The target is the bacterial mRNA interferase HigB.

Target sequence: MQVLGKDKLVDFYKKHANVKSALEAWVSEAQSACWKTPQDIKDRYRSADFLDGNRVVFNIKGNHYRLVVKVRYQNGIAVIEWVGTHAQYDKQRF

Starting minibinder sequence: GNASAKEVYNAQQKQSKKVLKLLKKLIKQGKSVSEILNEAEDFIKKYMKKEKIFRKVAGTKAAKIAMDNVFGVVFAVLIPLYKKIMAAKQ

The two are predicted to dock like this:
């Protein structure tokens, strides 16, 4: 996938250094993957949630962090929309 | 009625021109890549619901192809912008 919006991850792990390696691992894996359907994501990320608007919520470093990504399967593009703690995610309206 | 392939293509091109104007405005405002994509998506979906030609072909493969082509225009602008942003951070 072409991953866009990685600057949001850089900004986040400057404040949450313990999540850096997990987010970098996610980026590396996503950039190497070819997700054609939601099932391709679910096969690798069993705990991923699928929201309206082609949004996927990944659990990062167990249940400590949430990563929200908009996926355009036909264009092979993943756009990082939001990253935060589990508590911050519970306050969001996606 | 149905709409011809030429009519759908012409409507797609008109929408693409409007989307490019929107992208230019949002880039000038300093919006993030994700904000620009979300606003472009909202514009495209609203335009296709309102536009007579797209309503005639709603739910068909032709409508889906037209929407994907307009998103292709969006990403042709967003990908170079994103690369420029990331280069500036190094």
């Amino acid at each position: 996938m072409q991953v866009l919006g990685k600057d949001k991850l850089v900004d986040f792990y400057k404040k949450h250094a313990n999540v850096k390696s997990a987010l970098e691992a996610w980026v590396s894996e996503a950039q190497s993957a070819c997700w054609k359907t939601p099932q391709d994501i679910k096969d690798r990320y069993r705990s991923a949630d699928f929201l309206d608007g082609n949004r996927v919520v990944f659990n990062i470093k167990g249940n400590h962090y949430r990563l929200v990504v908009k996926v355009r399967y036909q264009n092979g593009i993943a756009v990082i929309e939001w990253v935060g703690t589990h508590a911050q995610y519970d306050k969001q309206r996606f | 009625g149905n709409a011809s392939a030429k009519e759908v293509y012409n409507a797609q091109q008109k929408q693409s021109k409007k989307v490019l104007k929107l992208l230019k405005k949002l880039i000038k405002q300093g919006k993030s890549v994700s904000e620009i994509l979300n606003e472009a998506e909202d514009f495209i979906k609203k335009y296709m619901k309102k536009e007579k030609i797209f309503r005639k072909v709603a739910g068909t493969k032709a409508a889906k192809i037209a929407m994907d082509n307009v998103f292709g225009v969006v990403f042709a602008v967003l990908i170079p912008l994103y690369k420029k942003i990331m280069a500036a951070k190094q």

All structures and binding changes described here come from computational predictions for each variant, not from measurements.

## Variant 1: L37→Y

Is it true that L37→Y, in the binder's helix 2, would leave binding unaffected?

Prediction: No, binding would rise sharply, and this variant becomes the current lead. Like leucine, tyrosine rests against target K70 and V79. Its broader ring may cover their nonpolar parts better, though the unchanged partners do not explain so large a gain. Elsewhere, binder I85 meets target D7, while binder K89 loses its salt bridge to that residue.

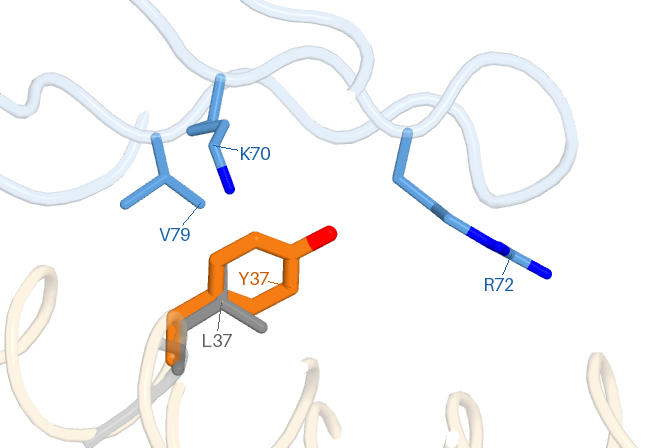
Binder mutation L37→Y, with the old side chain in gray, the new one in orange, and target K70, R72 and V79 in blue. Here and below, any dashes link polar atoms that lie close in one sampled model; the text goes by what most predictions agree on, which may be fewer bonds.

## Variant 2: S34→F, N38→R, D68→S

If S34→F and N38→R in binder helix 2 and D68→S in helix 4 were adopted, would they be worth keeping?

Prediction: No, binding declines steeply. F34 settles against target K8, V79 and E81, but R38 gives up the asparagine's hydrogen bonds to target K70 and E81. S68 trades a salt bridge with target R72 for hydrogen bonds to Q74 and N75. The lost polar links may outweigh the new contacts, but no single mutation can be blamed.

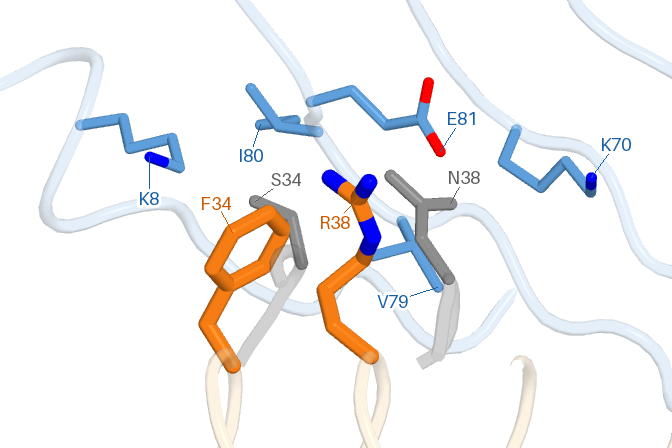
Binder mutations S34→F and N38→R beside target K8, K70, V79, I80 and E81.

## Variant 3: N38→S, E41→I, M67→Y

Would you expect N38→S and E41→I in binder helix 2, with M67→Y in helix 4, to destabilise the complex?

Prediction: Yes, it is likely much less stable. In the current lead, N38 hydrogen-bonds to target K70 and E81, E41 forms a salt bridge with that same lysine, and M67 only grazes target R72. The variant cannot be placed reliably on the target, perhaps because the polar partners of target K70 are replaced together.

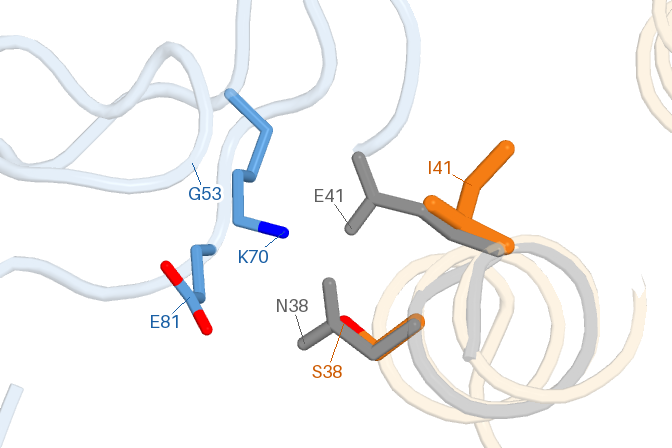
Binder mutations N38→S and E41→I, overlaid on the current lead's pose, near target G53, K70 and E81.

## Variant 4: Y37→E

Would Y37→E, in binder helix 2, leave binding as it is?

Prediction: No, binding would drop considerably, so Y37 stays. Glutamate forms a salt bridge with target K70, but loses the tyrosine's contact with target V79 and brings a negative charge close to target E81. Repulsion and lost nonpolar contact probably cost more than the new charge pair returns.

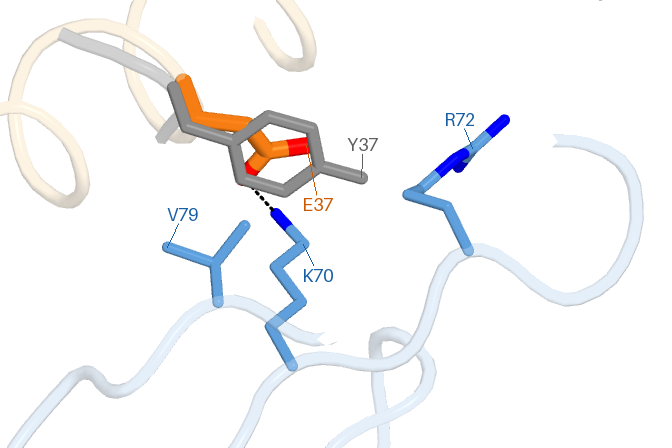
Binder mutation Y37→E with target K70, R72 and V79.

## Variant 5: D68→N

Is D68→N, in binder helix 4, worth keeping for binding purposes?

Prediction: Yes, binding improves, and N68 joins Y37 in the current lead. The salt bridge to target R72 becomes a hydrogen bond, contact with target Q74 persists, and binder S34 now leans on target E81. Asparagine is nearly the same shape as aspartate, so this site seems to suit a neutral amide better than a charge.

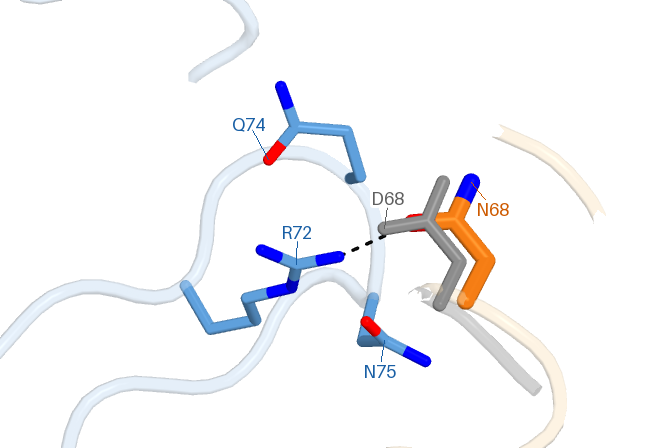
Binder mutation D68→N among target R72, Q74 and N75.

## Variant 6: K64→N, I79→Q, M86→Q

Would K64→N, I79→Q and M86→Q, all in binder helix 4, destabilise the complex?

Prediction: Yes, severely, and no dependable bound arrangement emerges. K64 only brushes target Q74 in the current lead, whereas I79 lies against target Q2 and L4, and M86 against target K6 and D7. Making these hydrophobic side chains polar is a plausible cause, though their effects cannot be separated here.

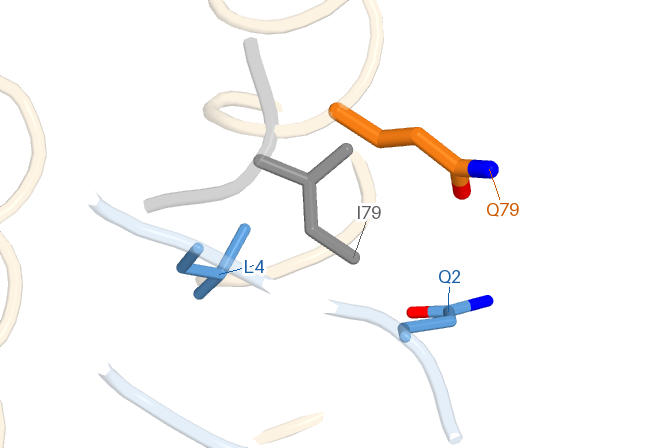
Binder mutation I79→Q next to target Q2 and L4.

## Variant 7: I79→A

Is it true that I79→A alone, in binder helix 4, would make no difference to binding?

Prediction: No, binding would fall sharply. Isoleucine reaches target Q2 and L4, while alanine hardly reaches even Q2. Binder F75 gains contact with target L4, but binder V33 loses it. A methyl group appears too small to fill this part of the interface.

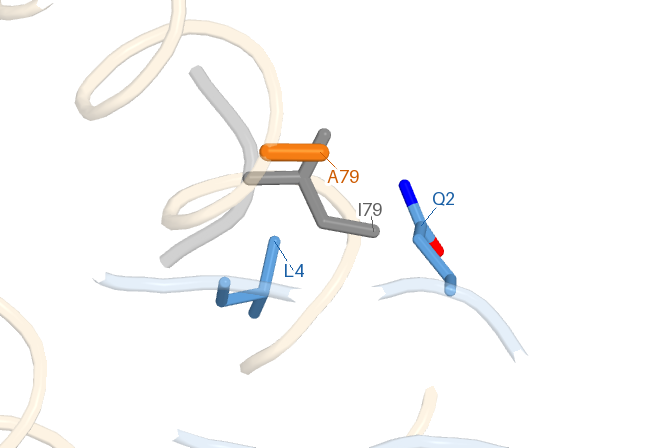
Binder mutation I79→A with target Q2 and L4.

## Variant 8: M67→F

If M67→F were adopted in binder helix 4, would it earn its place?

Prediction: No, binding declines greatly. The ring presses against target R72, which methionine only skims, and binder F75 gains contact with target L4 as binder S34 loses it with target E81. These contacts do not readily explain the decline. The ring might crowd an arginine already engaged by binder N68, F71 and F75.

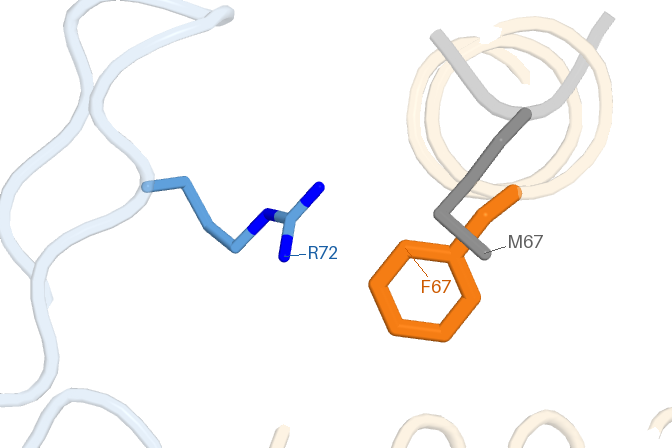
Binder mutation M67→F beside target R72.

## Variant 9: E41→D

Would you expect E41→D, in binder helix 2, to make the complex less stable?

Prediction: Yes, it is likely far less stable. Aspartate keeps the salt bridge with target K70, although binder S34 slips away from target E81. Being one carbon shorter, aspartate may hold that bridge only at the expense of the surrounding fit, which suggests that reach matters as well as charge.

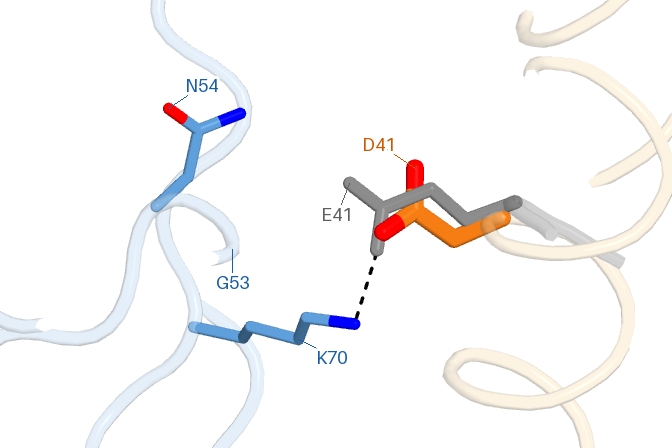
Binder mutation E41→D near target G53, N54 and K70.

## Variant 10: E41→F

Would binding be unaffected by E41→F at the same binder position?

Prediction: No, binding would drop steeply, and the current lead keeps E41. How this variant would sit on the target is uncertain. A bulky, uncharged ring cannot reproduce the salt bridge to target K70, which fits a preference for a long acidic side chain here.

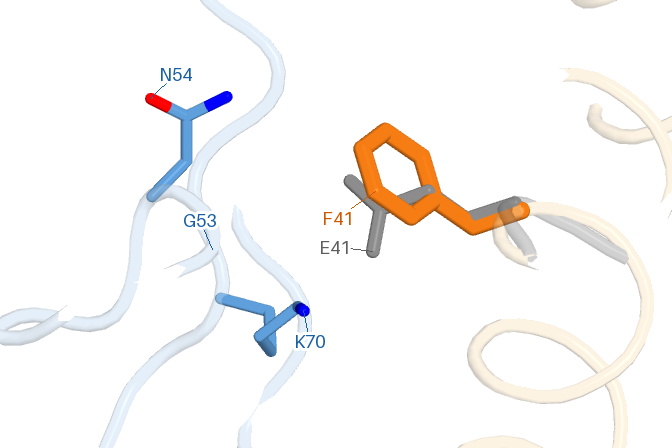
Binder mutation E41→F, overlaid on the current lead's pose, with target G53, N54 and K70.

## Variant 11: N2→S, Y37→F, Y82→E

Would N2→S in a binder loop, Y37→F in helix 2 and Y82→E in helix 4 be worth keeping together?

Prediction: Yes, binding improves, and all three pass into the current lead. Binder position 2 has no lasting target contact before or after, and F37 covers target K70 and V79 as tyrosine does. E82 still touches target L4 and K6 and adds hydrogen bonds to the backbone of G5 and K6, despite lying near the target's acidic D7.

A carboxylate is a good partner for backbone NH groups, so these bonds may account for the gain, but none of the mutations is tested alone.

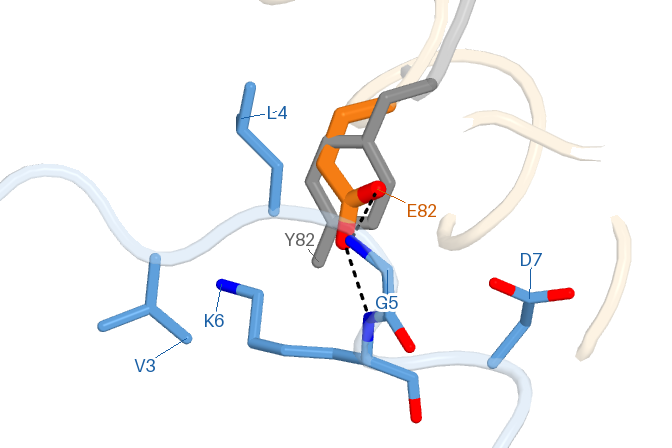
Binder mutation Y82→E alongside target V3, L4, G5, K6 and D7.

## Variant 12: N68→A, F71→L, E82→L

Should N68→A, F71→L and E82→L, all in binder helix 4, be expected to destabilise the complex?

Prediction: Yes, strongly, leaving the binder's placement unresolved. In the current lead, N68 hydrogen-bonds to target R72, F71 lies against that arginine, and E82 bonds to the target backbone at G5 and K6. Alanine and leucine side chains cannot form hydrogen bonds, a possible reason for the loss, though each mutation's share is unknown.

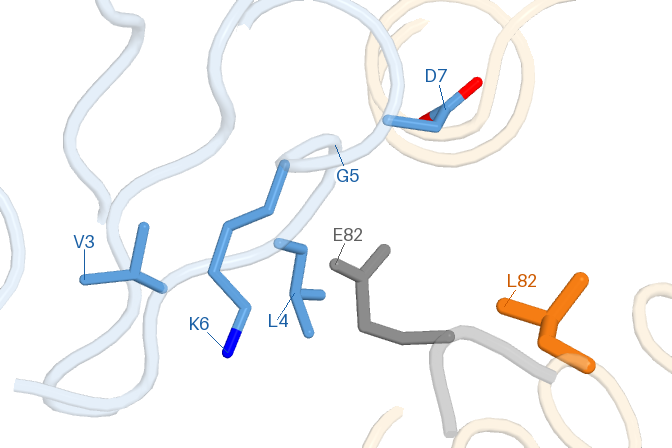
Binder mutation E82→L, overlaid on the current lead's pose, beside target residues V3 to D7.

## Variant 13: M86→R

Is it true that M86→R, in binder helix 4, would leave binding unchanged?

Prediction: No, binding would weaken greatly. Methionine nestles against target K6 and D7, whereas arginine loses that fit and puts a positive charge near K6. Binder E82 also stops packing against target K6, and binder I85 against target D7. Charge repulsion probably unsettles this end of the helix.

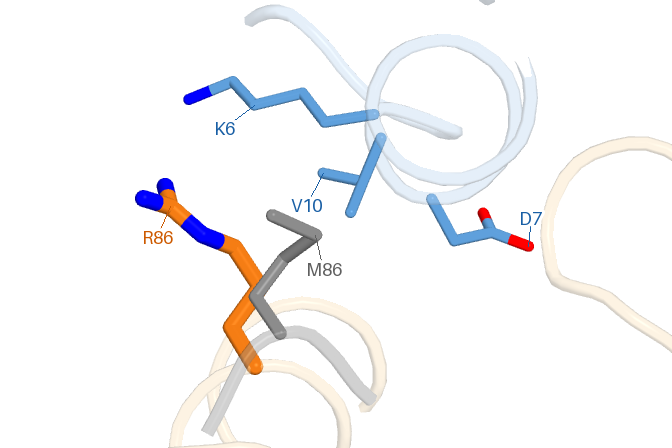
Binder mutation M86→R with target K6, D7 and V10.

## Variant 14: V33→A

If V33→A were adopted in binder helix 2, would it be worth retaining?

Prediction: No, binding declines. Valine sits against target L4, while alanine only skims L4 and G5. Binder L78 picks up contact with that leucine, but binder N38 loses its hydrogen bonds to target K70 and E81. Valine's branched side chain may both cover the leucine and help seat helix 2.

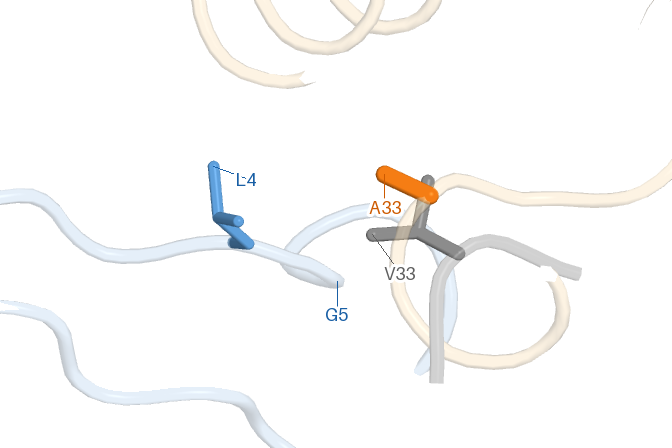
Binder mutation V33→A next to target L4 and G5.

## Variant 15: S34→Y

Would you expect S34→Y, in binder helix 2, to destabilise the complex?

Prediction: No, stability likely stays about the same, and the current lead keeps S34. Where serine makes only glancing contact, tyrosine spreads over target K70, V79, I80 and E81 and hydrogen-bonds to E81. Binder N38 loses its own bond to that glutamate, so the gains and losses may cancel.

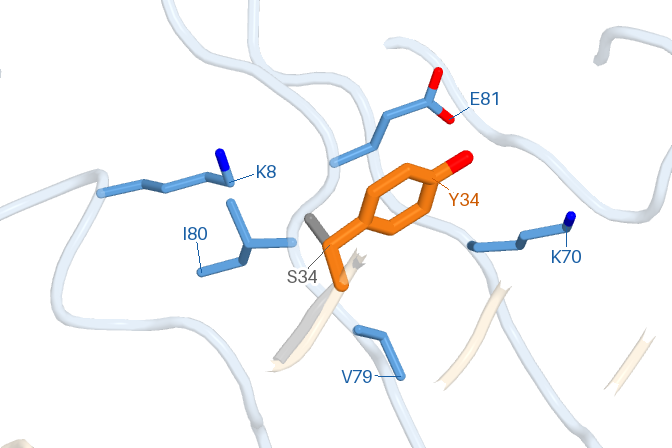
Binder mutation S34→Y among target K8, K70, V79, I80 and E81.

## Variant 16: M86→D

Would M86→D, in binder helix 4, leave binding unaffected?

Prediction: No, binding would drop, though less than with arginine. Binder D86 and E82 both form salt bridges with target K6, but methionine's close fit against target K6 and D7 disappears, as does binder I85's contact with D7. Even a complementary charge seems a poor substitute for a long nonpolar side chain here.

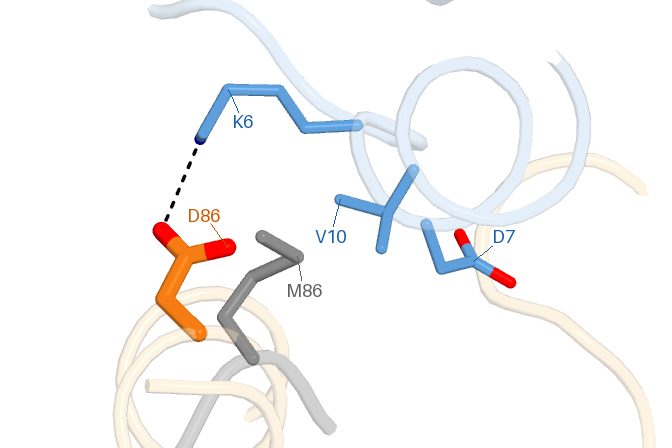
Binder mutation M86→D near target K6, D7 and V10.

## Variant 17: F37→Q, F71→D, E82→D

Are F37→Q in binder helix 2, with F71→D and E82→D in helix 4, worth adopting?

Prediction: Not especially; binding barely changes, and the current lead stands. Q37 has only a light hold on target K70 and V79, while D71 replaces ring contact with a salt bridge to target R72. D82 keeps the hydrogen bond to the target backbone at G5 but not at K6. The new bridge may offset these losses, although the combination cannot establish that.

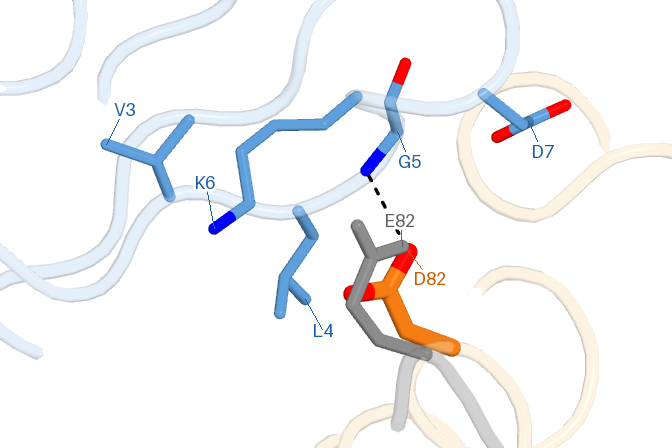
Binder mutation E82→D alongside target residues V3 to D7.

## Variant 18: F71→V, L78→P, I85→M

Would F71→V, L78→P and I85→M, all in binder helix 4, make the complex less stable?

Prediction: Yes, by a wide margin, with no trustworthy bound structure. In the current lead, F71 meets target R72, I85 meets target D7, and L78 just reaches target L4. Proline lacks the backbone NH that a helix relies on and may distort helix 4, though the other mutations could also contribute.

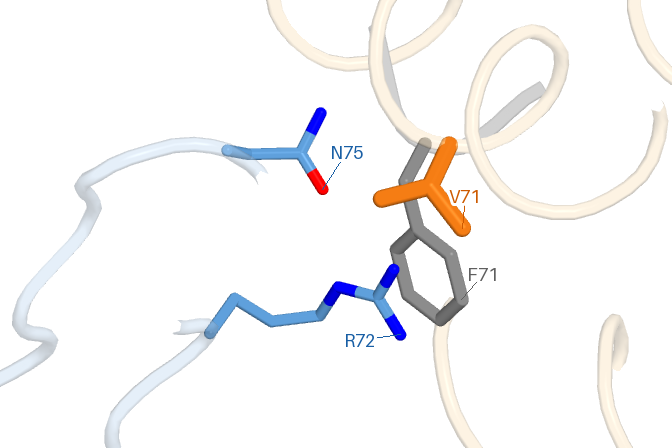
Binder mutation F71→V, overlaid on the current lead's pose, with target R72 and N75.

## Variant 19: S34→N

Is it true that S34→N, in binder helix 2, would have no effect on binding?

Prediction: No, binding would drop, so S34 stays. Asparagine turns serine's faint contacts into a firmer one with target K8 and a hydrogen bond to the backbone of target I80. However, binder N38 loses its bond to target K70, and binder I85 parts from target D7. Since the larger tyrosine is tolerated, these shifts are a likelier cause than size.

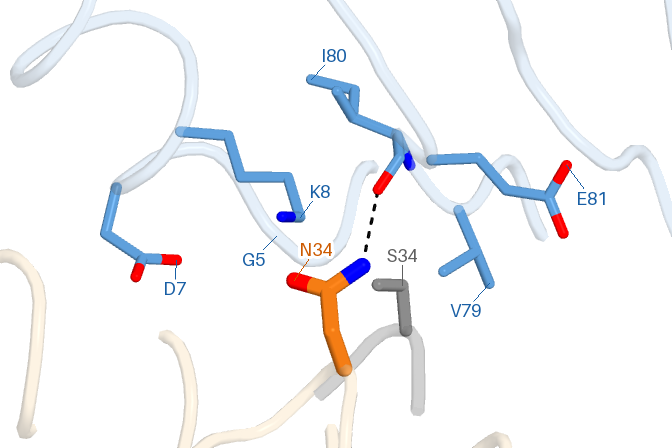
Binder mutation S34→N with target K8, V79, I80 and E81.

## The resulting design

The best design overall is variant 11, which carries N2→S, L37→F, D68→N and Y82→E relative to the start and is predicted to bind far better.

Final sequence: GSASAKEVYNAQQKQSKKVLKLLKKLIKQGKSVSEIFNEAEDFIKKYMKKEKIFRKVAGTKAAKIAMNNVFGVVFAVLIPLEKKIMAAKQ

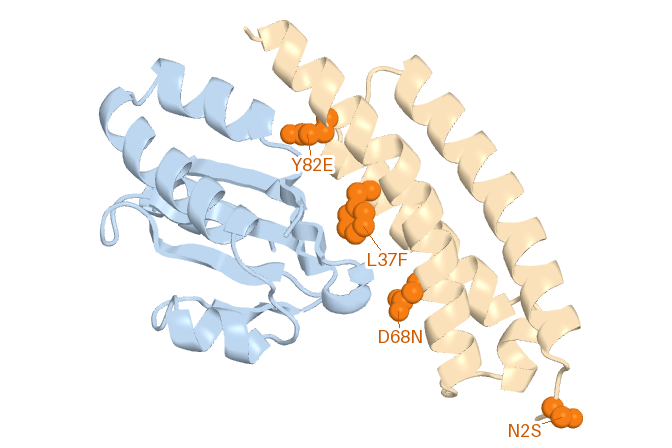
The whole final complex, with the target in pale blue, the binder in pale orange and the side chains that differ from the start as orange spheres.

## What does HigB want from a binder?

On binder helix 2, the predictions favor valine at 33 against target L4, an aromatic ring at 37 over target K70 and V79, and glutamate at 41 to pair with that lysine. Binder N38 adds hydrogen bonds to target K70 and E81, though it is never changed alone.

On helix 4, they favor a neutral amide at 68 beside target R72, and sizeable hydrophobic side chains at 79, near target Q2 and L4, and at 86, against target K6 and D7. An acid at 82 facing the target backbone at G5 and K6 also looks useful, on evidence from combined mutations. Binder F71 and F75 both lie against target R72, although aspartate at 71 is tolerated together with glutamine at 37 and aspartate at 82.

The predictions argue against trimming binder positions 33 or 79 to alanine, shortening the acid at 41 or making it hydrophobic, and placing glutamate at 37, a ring at 67, either charge at 86 or, probably, proline within helix 4. They also favor leaving serine at 34, where added contacts bring no predicted gain in binding.